# Mutating a minibinder against a Dyadobacter sorting domain

The target is a secretion system C-terminal sorting domain-containing protein from Dyadobacter sp. 50-39, or possibly one domain of it. Its site consists of β-strands bearing hydrophobic and polar side chains, together with neighbouring loops.

Target sequence: MAVVGIEEQETAAPATDLFVSPNPNSGQFEVSFYLNKGEAAVLSVLDMRGNAHFRQTLSGEGIHRQKISLSNIPSGTYLVQIKRESGSTSTRTIILK

The starting minibinder has 63 residues and three helices: MKITIDEMAQLYLELLEEYRKEVGGPGSREAAFKYVEKALKKRSPKLAEAFEEFKKTVLKAAE

Structure prediction before any mutation:
């Protein structure tokens, strides 16, 4: 029984988390997240083998809304990761069609 | 035990990093899945079961 025990809405935290819209998408989407003062992070879009199809280092306090456009990339599941300088990470599963 | 698809994806990436270090490169998705499945089974049979559903989601999307 696959994802029966997964409850995304009930586990949704306040706006300190990583959000991707739209999902599914066709390679054009926006990633939203918050960075604390003095915090830097690396935003990556990874395939299931761990290869990056997008990577950008970001800094600056506040809400970041990053528009990402991927072309010539196969449909499938990809992982959006924010890796913060503190070592903490956030991950979202996205579907490209 | 309940685990979200995103929490499983986080675990997957952590174990994938270990796998890539061991094999010296990205390897195949199928080999990575086998490595992660084995590692999760050692931690908890419930995690391994949740990973099976995660794999189904990934394979369906690649169709």
């Amino acid at each position: 029984m696959a994802v029966v025990g997964i409850e995304e809405q009930e586990t949704a935290a306040p706006a300190t988390d990583l959000f991707v819209s739209p999902n599914p998408n066709s390679g054009q989407f926006e990633v939203s997240f918050y960075l604390n003062k003095g915090e830097a992070a690396v935003l990556s879009v990874l395939d299931m083998r761990g290869n990056a199809h997008f990577r950008q280092t970001l800094s600056g306090e506040g809400i970041h809304r990053q528009k990402i456009s991927l072309s010539n990339i196969p449909s499938g599941t990809y992982l959006v990761q924010i890796k913060r300088e503190s070592g903490s990470t956030s991950t979202r599963t996205i579907i490209l069609k | 035990m309940k685990i979200t698809i995103d929490e499983m994806a986080q675990l997957y990436l952590e174990l994938l990093e270990e796998y890539r270090k061991e094999v010296g490169g990205p390897g195949s998705r199928e080999a990575a899945f086998k490595y992660v499945e084995k590692a999760l089974k050692k931690r908890s049979p419930k995690l391994a079961e949740a990973f099976e559903e995660f794999k189904k989601t990934v394979l369906k999307a690649a169709e």

All structures and binding outcomes here are computed, and none is measured in an assay. Each mutant is made from, and compared with, the best design so far, called the working design. Mutated residues belong to the binder, and the partners they contact belong to the target.

## Methionine in place of Ile5

Ile5, in helix 1, rests against target Ile6. The mutant's predicted affinity is similar, and the working design stands. The binder shifts and methionine only grazes Thr93, suggesting that the original contact matters little.

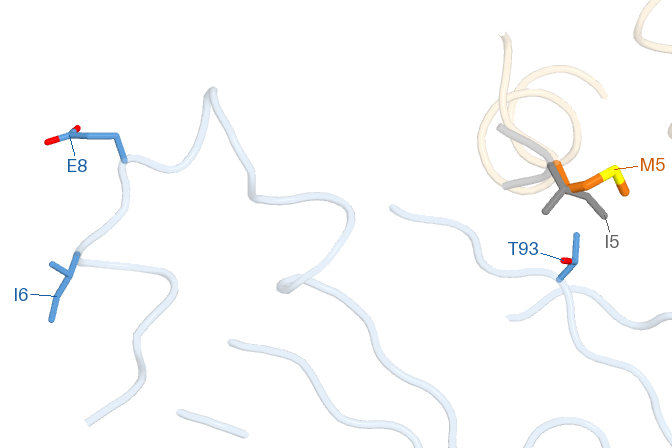
Methionine in place of Ile5 near target Ile6, Glu8 and Thr93, with the old side chain gray, the new one orange and target residues blue. Dashes in these pictures mark polar contacts in a single prediction; the discussion ignores those that don't recur across predictions.

## Serine in place of Pro26

Pro26 lies in a loop, against target Arg49. The prediction is probably indistinguishable from the working design's, so proline stays. Serine brushes Arg49 and Asn51, and binder Arg20 loses its hydrogen bond to Gly50 at no evident cost.

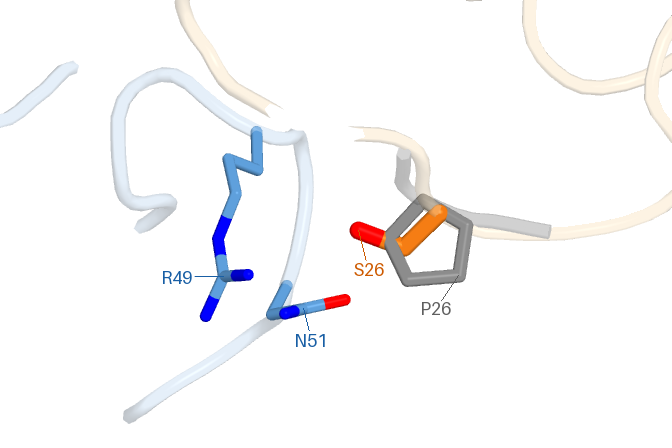
Serine in place of Pro26, with target Arg49 and Asn51.

## Glutamate in place of Ala9, methionine in place of Phe54

Ala9 in helix 1 touches target Leu79, while Phe54 in helix 3 meets Met48. In short, predicted binding is far worse, and both mutations are dropped. No reliable pose emerges. A charge beside leucine could be costly, as could losing the aromatic ring.

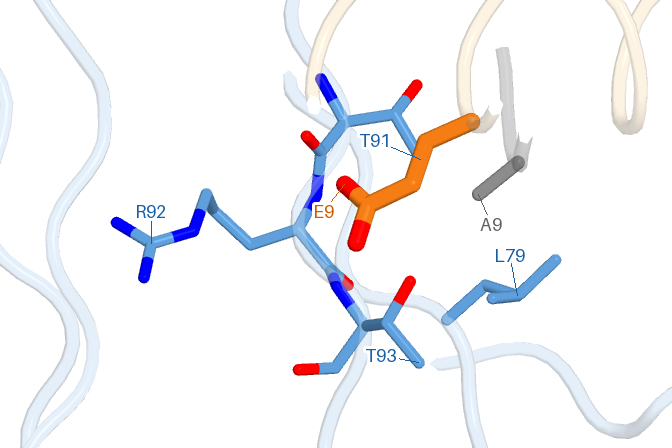
Glutamate in place of Ala9, laid onto the earlier pose, with target Leu79, Thr91, Arg92 and Thr93.

## Lysine in place of Asp6, glycine in place of Ala61

Asp6 in helix 1 forms a salt bridge with target Arg92 and hydrogen bonds to Thr93. Ala61 in helix 3 contacts Gly76 and Ile95. These mutations bring a decline in predicted binding and are discarded. Lysine pairs with target Asp17 but loses the Thr93 bonds and puts positive charge beside Arg92, while glycine makes little contact. Either could be responsible.

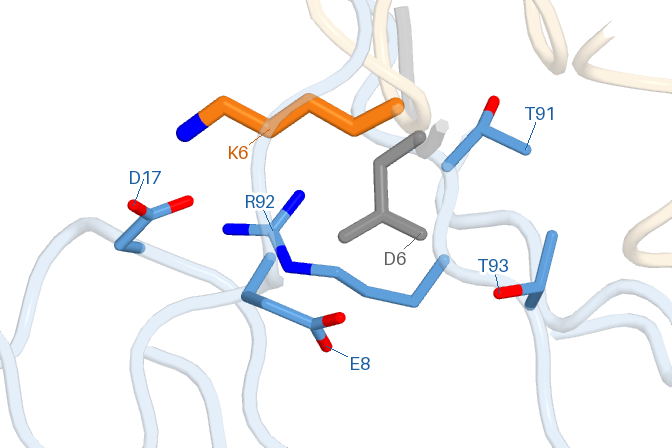
Lysine in place of Asp6, with target Glu8, Asp17, Arg92 and Thr93.

## Methionine in place of both Ile5 and Ala62

Ile5 contacts target Ile6, and Ala62, late in helix 3, skims Ser75 and Gly76. Computed affinity is similar, leaving the working design unchanged. The pose shifts, but neither methionine finds a surface to settle against.

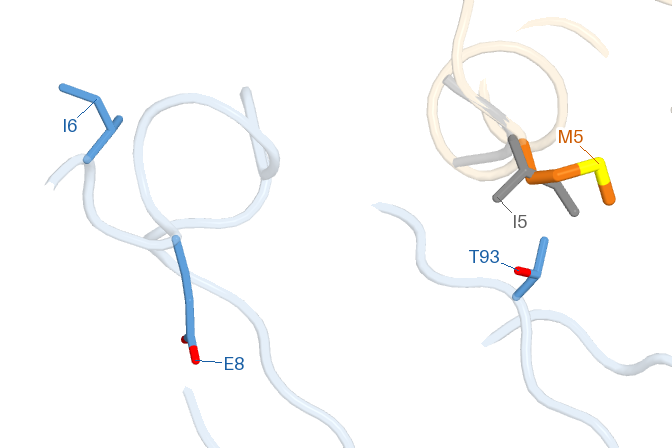
Methionine in place of Ile5, with target Ile6, Glu8 and Thr93.

## Histidine in place of Gln10

Gln10 in helix 1 touches and hydrogen bonds to target Thr89. The mutant is predicted to bind about as tightly, and is not kept. In a shifted pose, histidine retains the contact without the bond, which therefore seems dispensable.

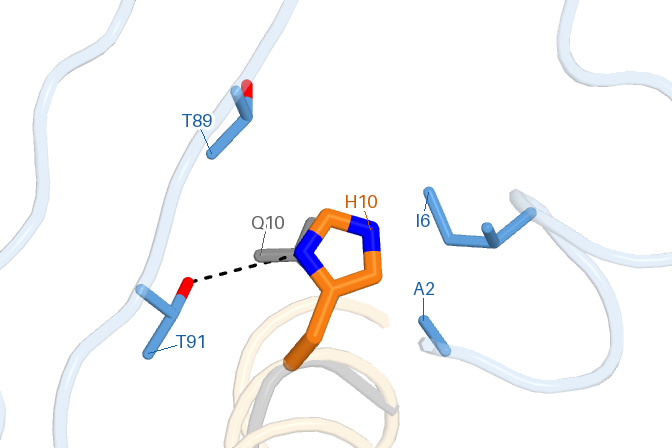
Histidine in place of Gln10, the old binder laid onto the new pose, with target Thr89 and Thr91.

## Histidine in place of Arg20

Arg20 in helix 1 hydrogen bonds to target Asn51 and the backbone of Arg49 and Gly50. In a word, the prediction is worse, so arginine stays. The pose moves and histidine keeps only the Arg49 bond, probably lacking arginine's reach and multiple donor groups.

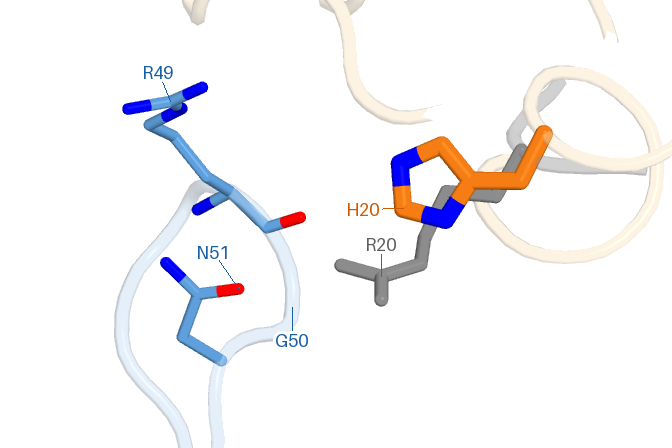
Histidine in place of Arg20, with target Arg49, Gly50 and Asn51.

## Glutamate in place of Asp6, asparagine in place of Leu16

Asp6 bonds to target Arg92 and Thr93, while Leu16, also in helix 1, lies against Arg49. Introducing the pair weakens predicted binding, and it is set aside. Glutamate still touches Arg92 but loses the salt bridge and hydrogen bonds, hinting that length matters as well as charge. Asparagine trades packing for a bond to the Arg49 backbone, and may share the blame.

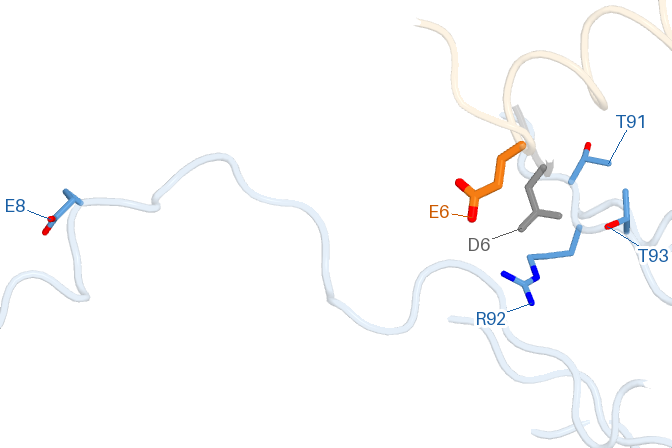
Glutamate in place of Asp6, with target Glu8, Arg92 and Thr93.

## Tryptophan in place of Arg20

Arg20 bonds along the target loop from Arg49 to Asn51. Modelled affinity is lower, and the mutant is dropped. Tryptophan bonds to Arg49 and covers Gly50 but, like histidine, loses the other hydrogen bonds. Bulk apparently cannot replace that network.

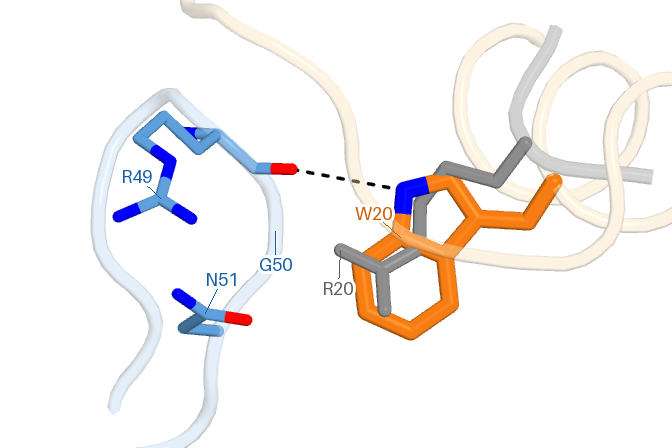
Tryptophan in place of Arg20, with target Arg49, Gly50 and Asn51.

## Methionine in place of Val58

Val58 in helix 3 sits against target Met48 and Thr77. This mutant is expected to bind far more loosely, so valine remains. Methionine keeps both partners and adds Thr93, but the binder shifts and its Ala61 leaves Gly76. The longer side chain may prop the helix away from the target.

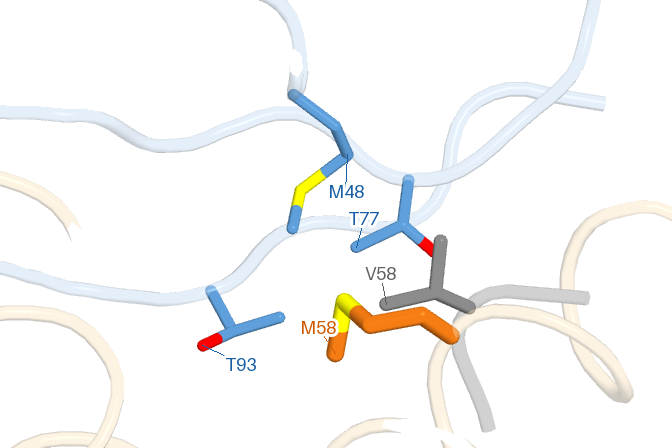
Methionine in place of Val58, with target Met48, Thr77 and Thr93.

## Tyrosine in place of Arg29, aspartate in place of Glu53

Arg29 in helix 2 contacts target Met48, while Glu53 in helix 3 has no steady partner. The computed verdict is worse, and neither mutation is kept. Tyrosine touches Met48 and Arg49 in a shifted pose, and aspartate remains unengaged. These contacts do not explain the decline.

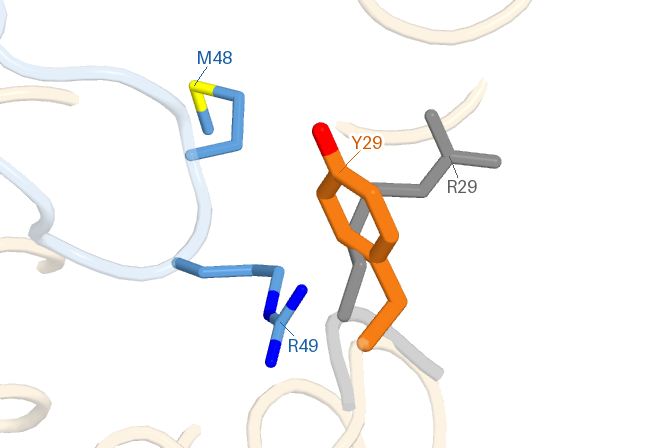
Tyrosine in place of Arg29, with target Met48 and Arg49.

## Serine in place of Ala61

Ala61 nestles against target Gly76 and Ile95. Introducing serine improves predicted binding, and this mutant becomes the working design. The pose adjusts, and serine keeps both contacts while hydrogen bonding to the backbone and side chain of Thr77. Its hydroxyl probably helps by satisfying polar groups with little added bulk.

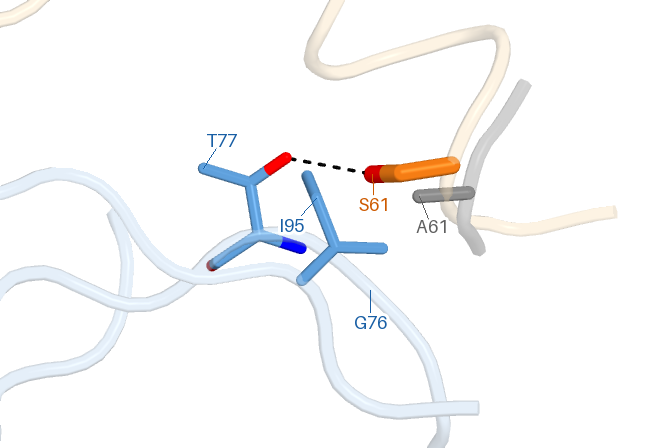
Serine in place of Ala61, with target Gly76, Thr77 and Ile95.

## Leucine in place of Arg29, arginine in place of Lys46

Arg29 lies against target Met48, and Lys46 in helix 3 makes no lasting contact. Predicted affinity is higher, so both mutations join Ser61 in the working design. Leucine keeps the Met48 contact, the new arginine has no steady partner, and binder Gln10 gains a bond to the Thr89 backbone. A compact hydrophobic group may suit Met48 better than arginine or tyrosine, but neither mutation is tested alone.

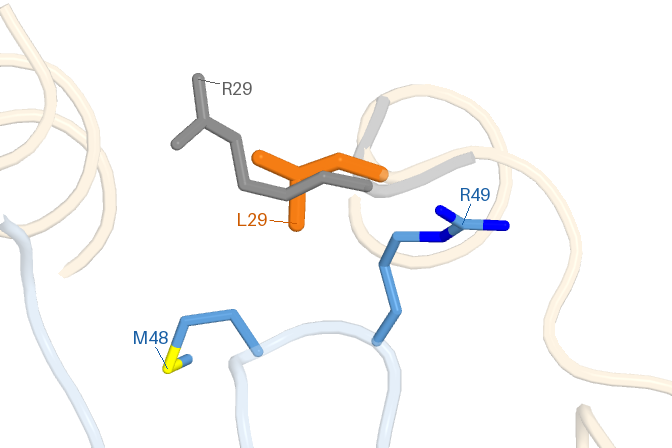
Leucine in place of Arg29, with target Met48 and Arg49.

## Tyrosine in place of Asp6, methionine in place of Leu13

Asp6 holds target Arg92 and Thr93, while Leu13 in helix 1 fits against Leu46, Leu79 and Gln81. Binding is predicted to be looser, and the pair is discarded. Tyrosine bonds to the target's Gln9 backbone but forfeits the salt bridge and Thr93 bonds. Methionine exchanges Gln81 for Thr91. The lost polar contacts are a plausible cause, though not an isolated one.

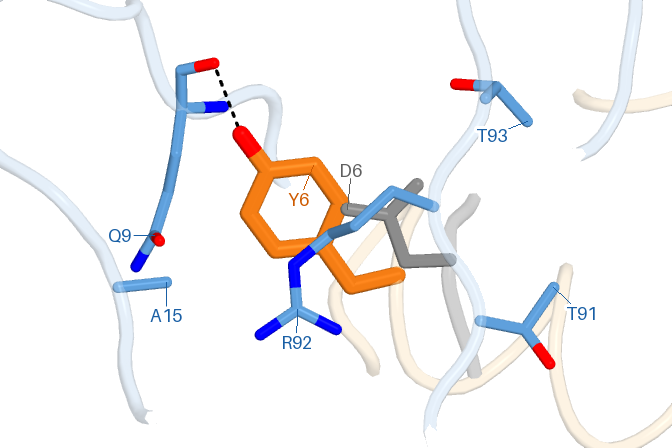
Tyrosine in place of Asp6, with target Gln9, Arg92 and Thr93.

## Glycine in place of Ala9

Ala9 now only skims target Leu79, Thr91 and Thr93. In a word, the prediction is neutral, and alanine stays. Glycine skims the same residues, while binder Ile5 gains a backbone bond to Thr93 and Gln10 loses its bond to the Thr89 backbone. The methyl group seems to contribute little.

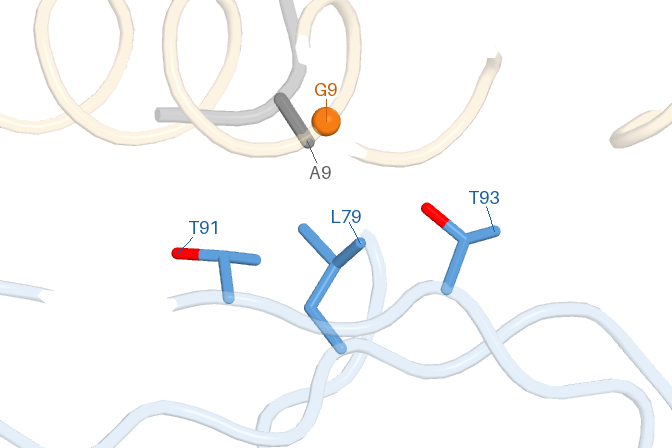
Glycine in place of Ala9, with target Leu79, Thr91 and Thr93.

## Glycine in place of Ala9, leucine in place of Glu52

Ala9 lightly touches the target's strands, and Glu52 in helix 3 has no steady partner. The pair produces no real shift in predicted binding and is not adopted. Leucine finds no partner either. Binder Ile5 again bonds to Thr93, perhaps offsetting the bond Asp6 loses to that side chain.

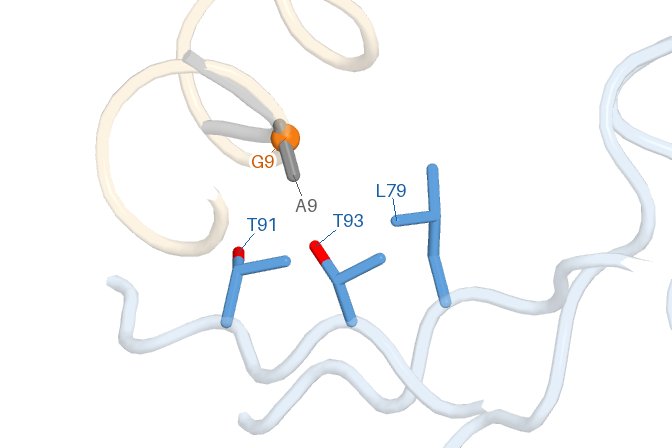
Glycine in place of Ala9, with target Leu79, Thr91 and Thr93.

## Arginine in place of Tyr12, asparagine in place of Glu63

Tyr12 in helix 1 rests on target Met48 and hydrogen bonds to its backbone, while the terminal Glu63 grazes Ser75. Predicted affinity is far lower, and both mutations are dropped. No dependable pose is found. Replacing the ring with a charge is the likelier cause, since Glu63 makes so little contact.

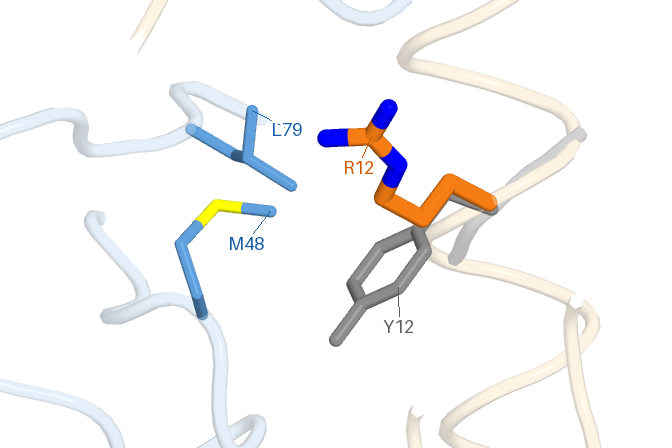
Arginine in place of Tyr12, laid onto the earlier pose, with target Met48 and Leu79.

## Asparagine in place of Lys2, methionine in place of Ile5

Lys2, in the opening loop, now lacks a steady partner, and Ile5 rests on target Thr93. The mutant is probably indistinguishable in modelled binding, so the working design stands. Asparagine stays unengaged and methionine only brushes Thr93, again suggesting tolerance here.

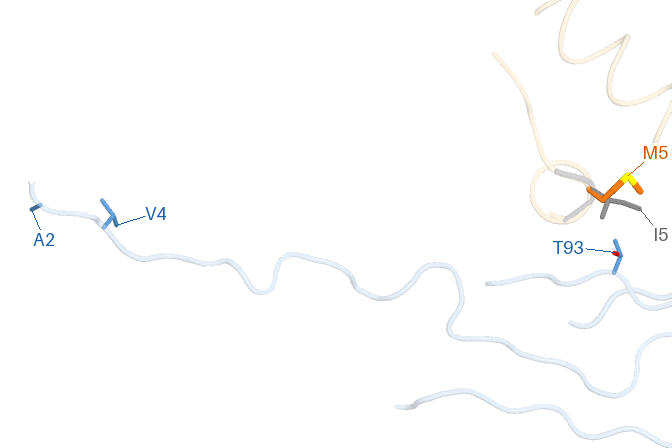
Methionine in place of Ile5, with target Ala2, Val4 and Thr93.

## Methionine in place of Ala62

Ala62 sits at the fringe of target Ser75 and Gly76. The computed effect is neutral, and alanine is retained. Methionine makes the same faint contacts, so its extra length seems to go unused.

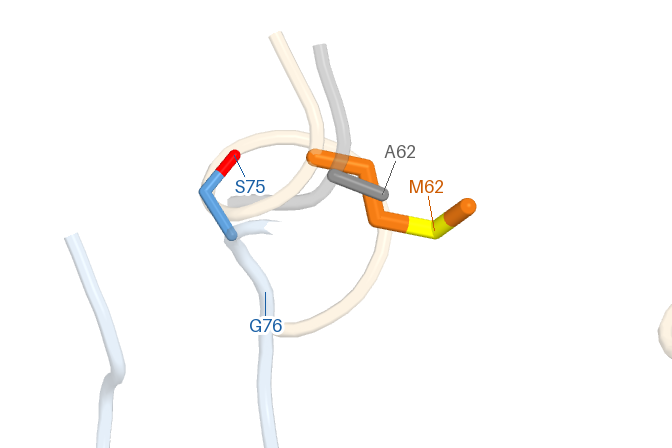
Methionine in place of Ala62, with target Ser75 and Gly76.

## The resulting design

The best design carries leucine in place of Arg29, arginine in place of Lys46 and serine in place of Ala61: MKITIDEMAQLYLELLEEYRKEVGGPGSLEAAFKYVEKALKKRSPRLAEAFEEFKKTVLKSAE

It is predicted to bind better than the starting design, with a confidently modelled interface.

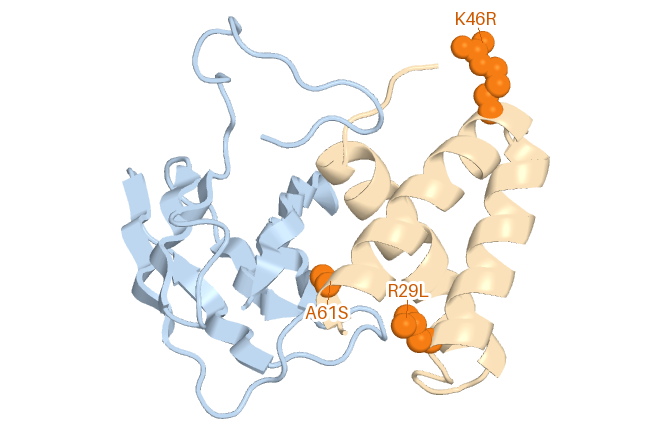
The final complex, with the target pale blue, the binder pale orange and side chains that differ from the start as orange spheres.

## What this target wants from a binder

The predictions favor hydrophobic side chains around target Met48, supplied by binder Tyr12, Leu29, Phe54 and Val58. Binder Leu13 covers target Leu46 and Leu79, and Leu16 lies along Arg49. Of these binder positions, only 58 is tested alone, and it prefers compact valine to methionine.

They also favor well-fitted polar groups: arginine at binder position 20 for the target loop from Arg49 to Asn51, and serine at 61 for Thr77. A short acid at 6 appears to suit Arg92 and Thr93, although every replacement there comes with a second mutation. Binder Glu17 forms a salt bridge with target Lys83 in the final model, but its value is untested.

Binder positions 5, 10, 26 and 62 tolerate the substitutions tried, as does 9 with glycine. The predictions argue against rings at 20, a longer side chain at 58 and, less certainly, charges at 9 or 12, beside the target's hydrophobic residues.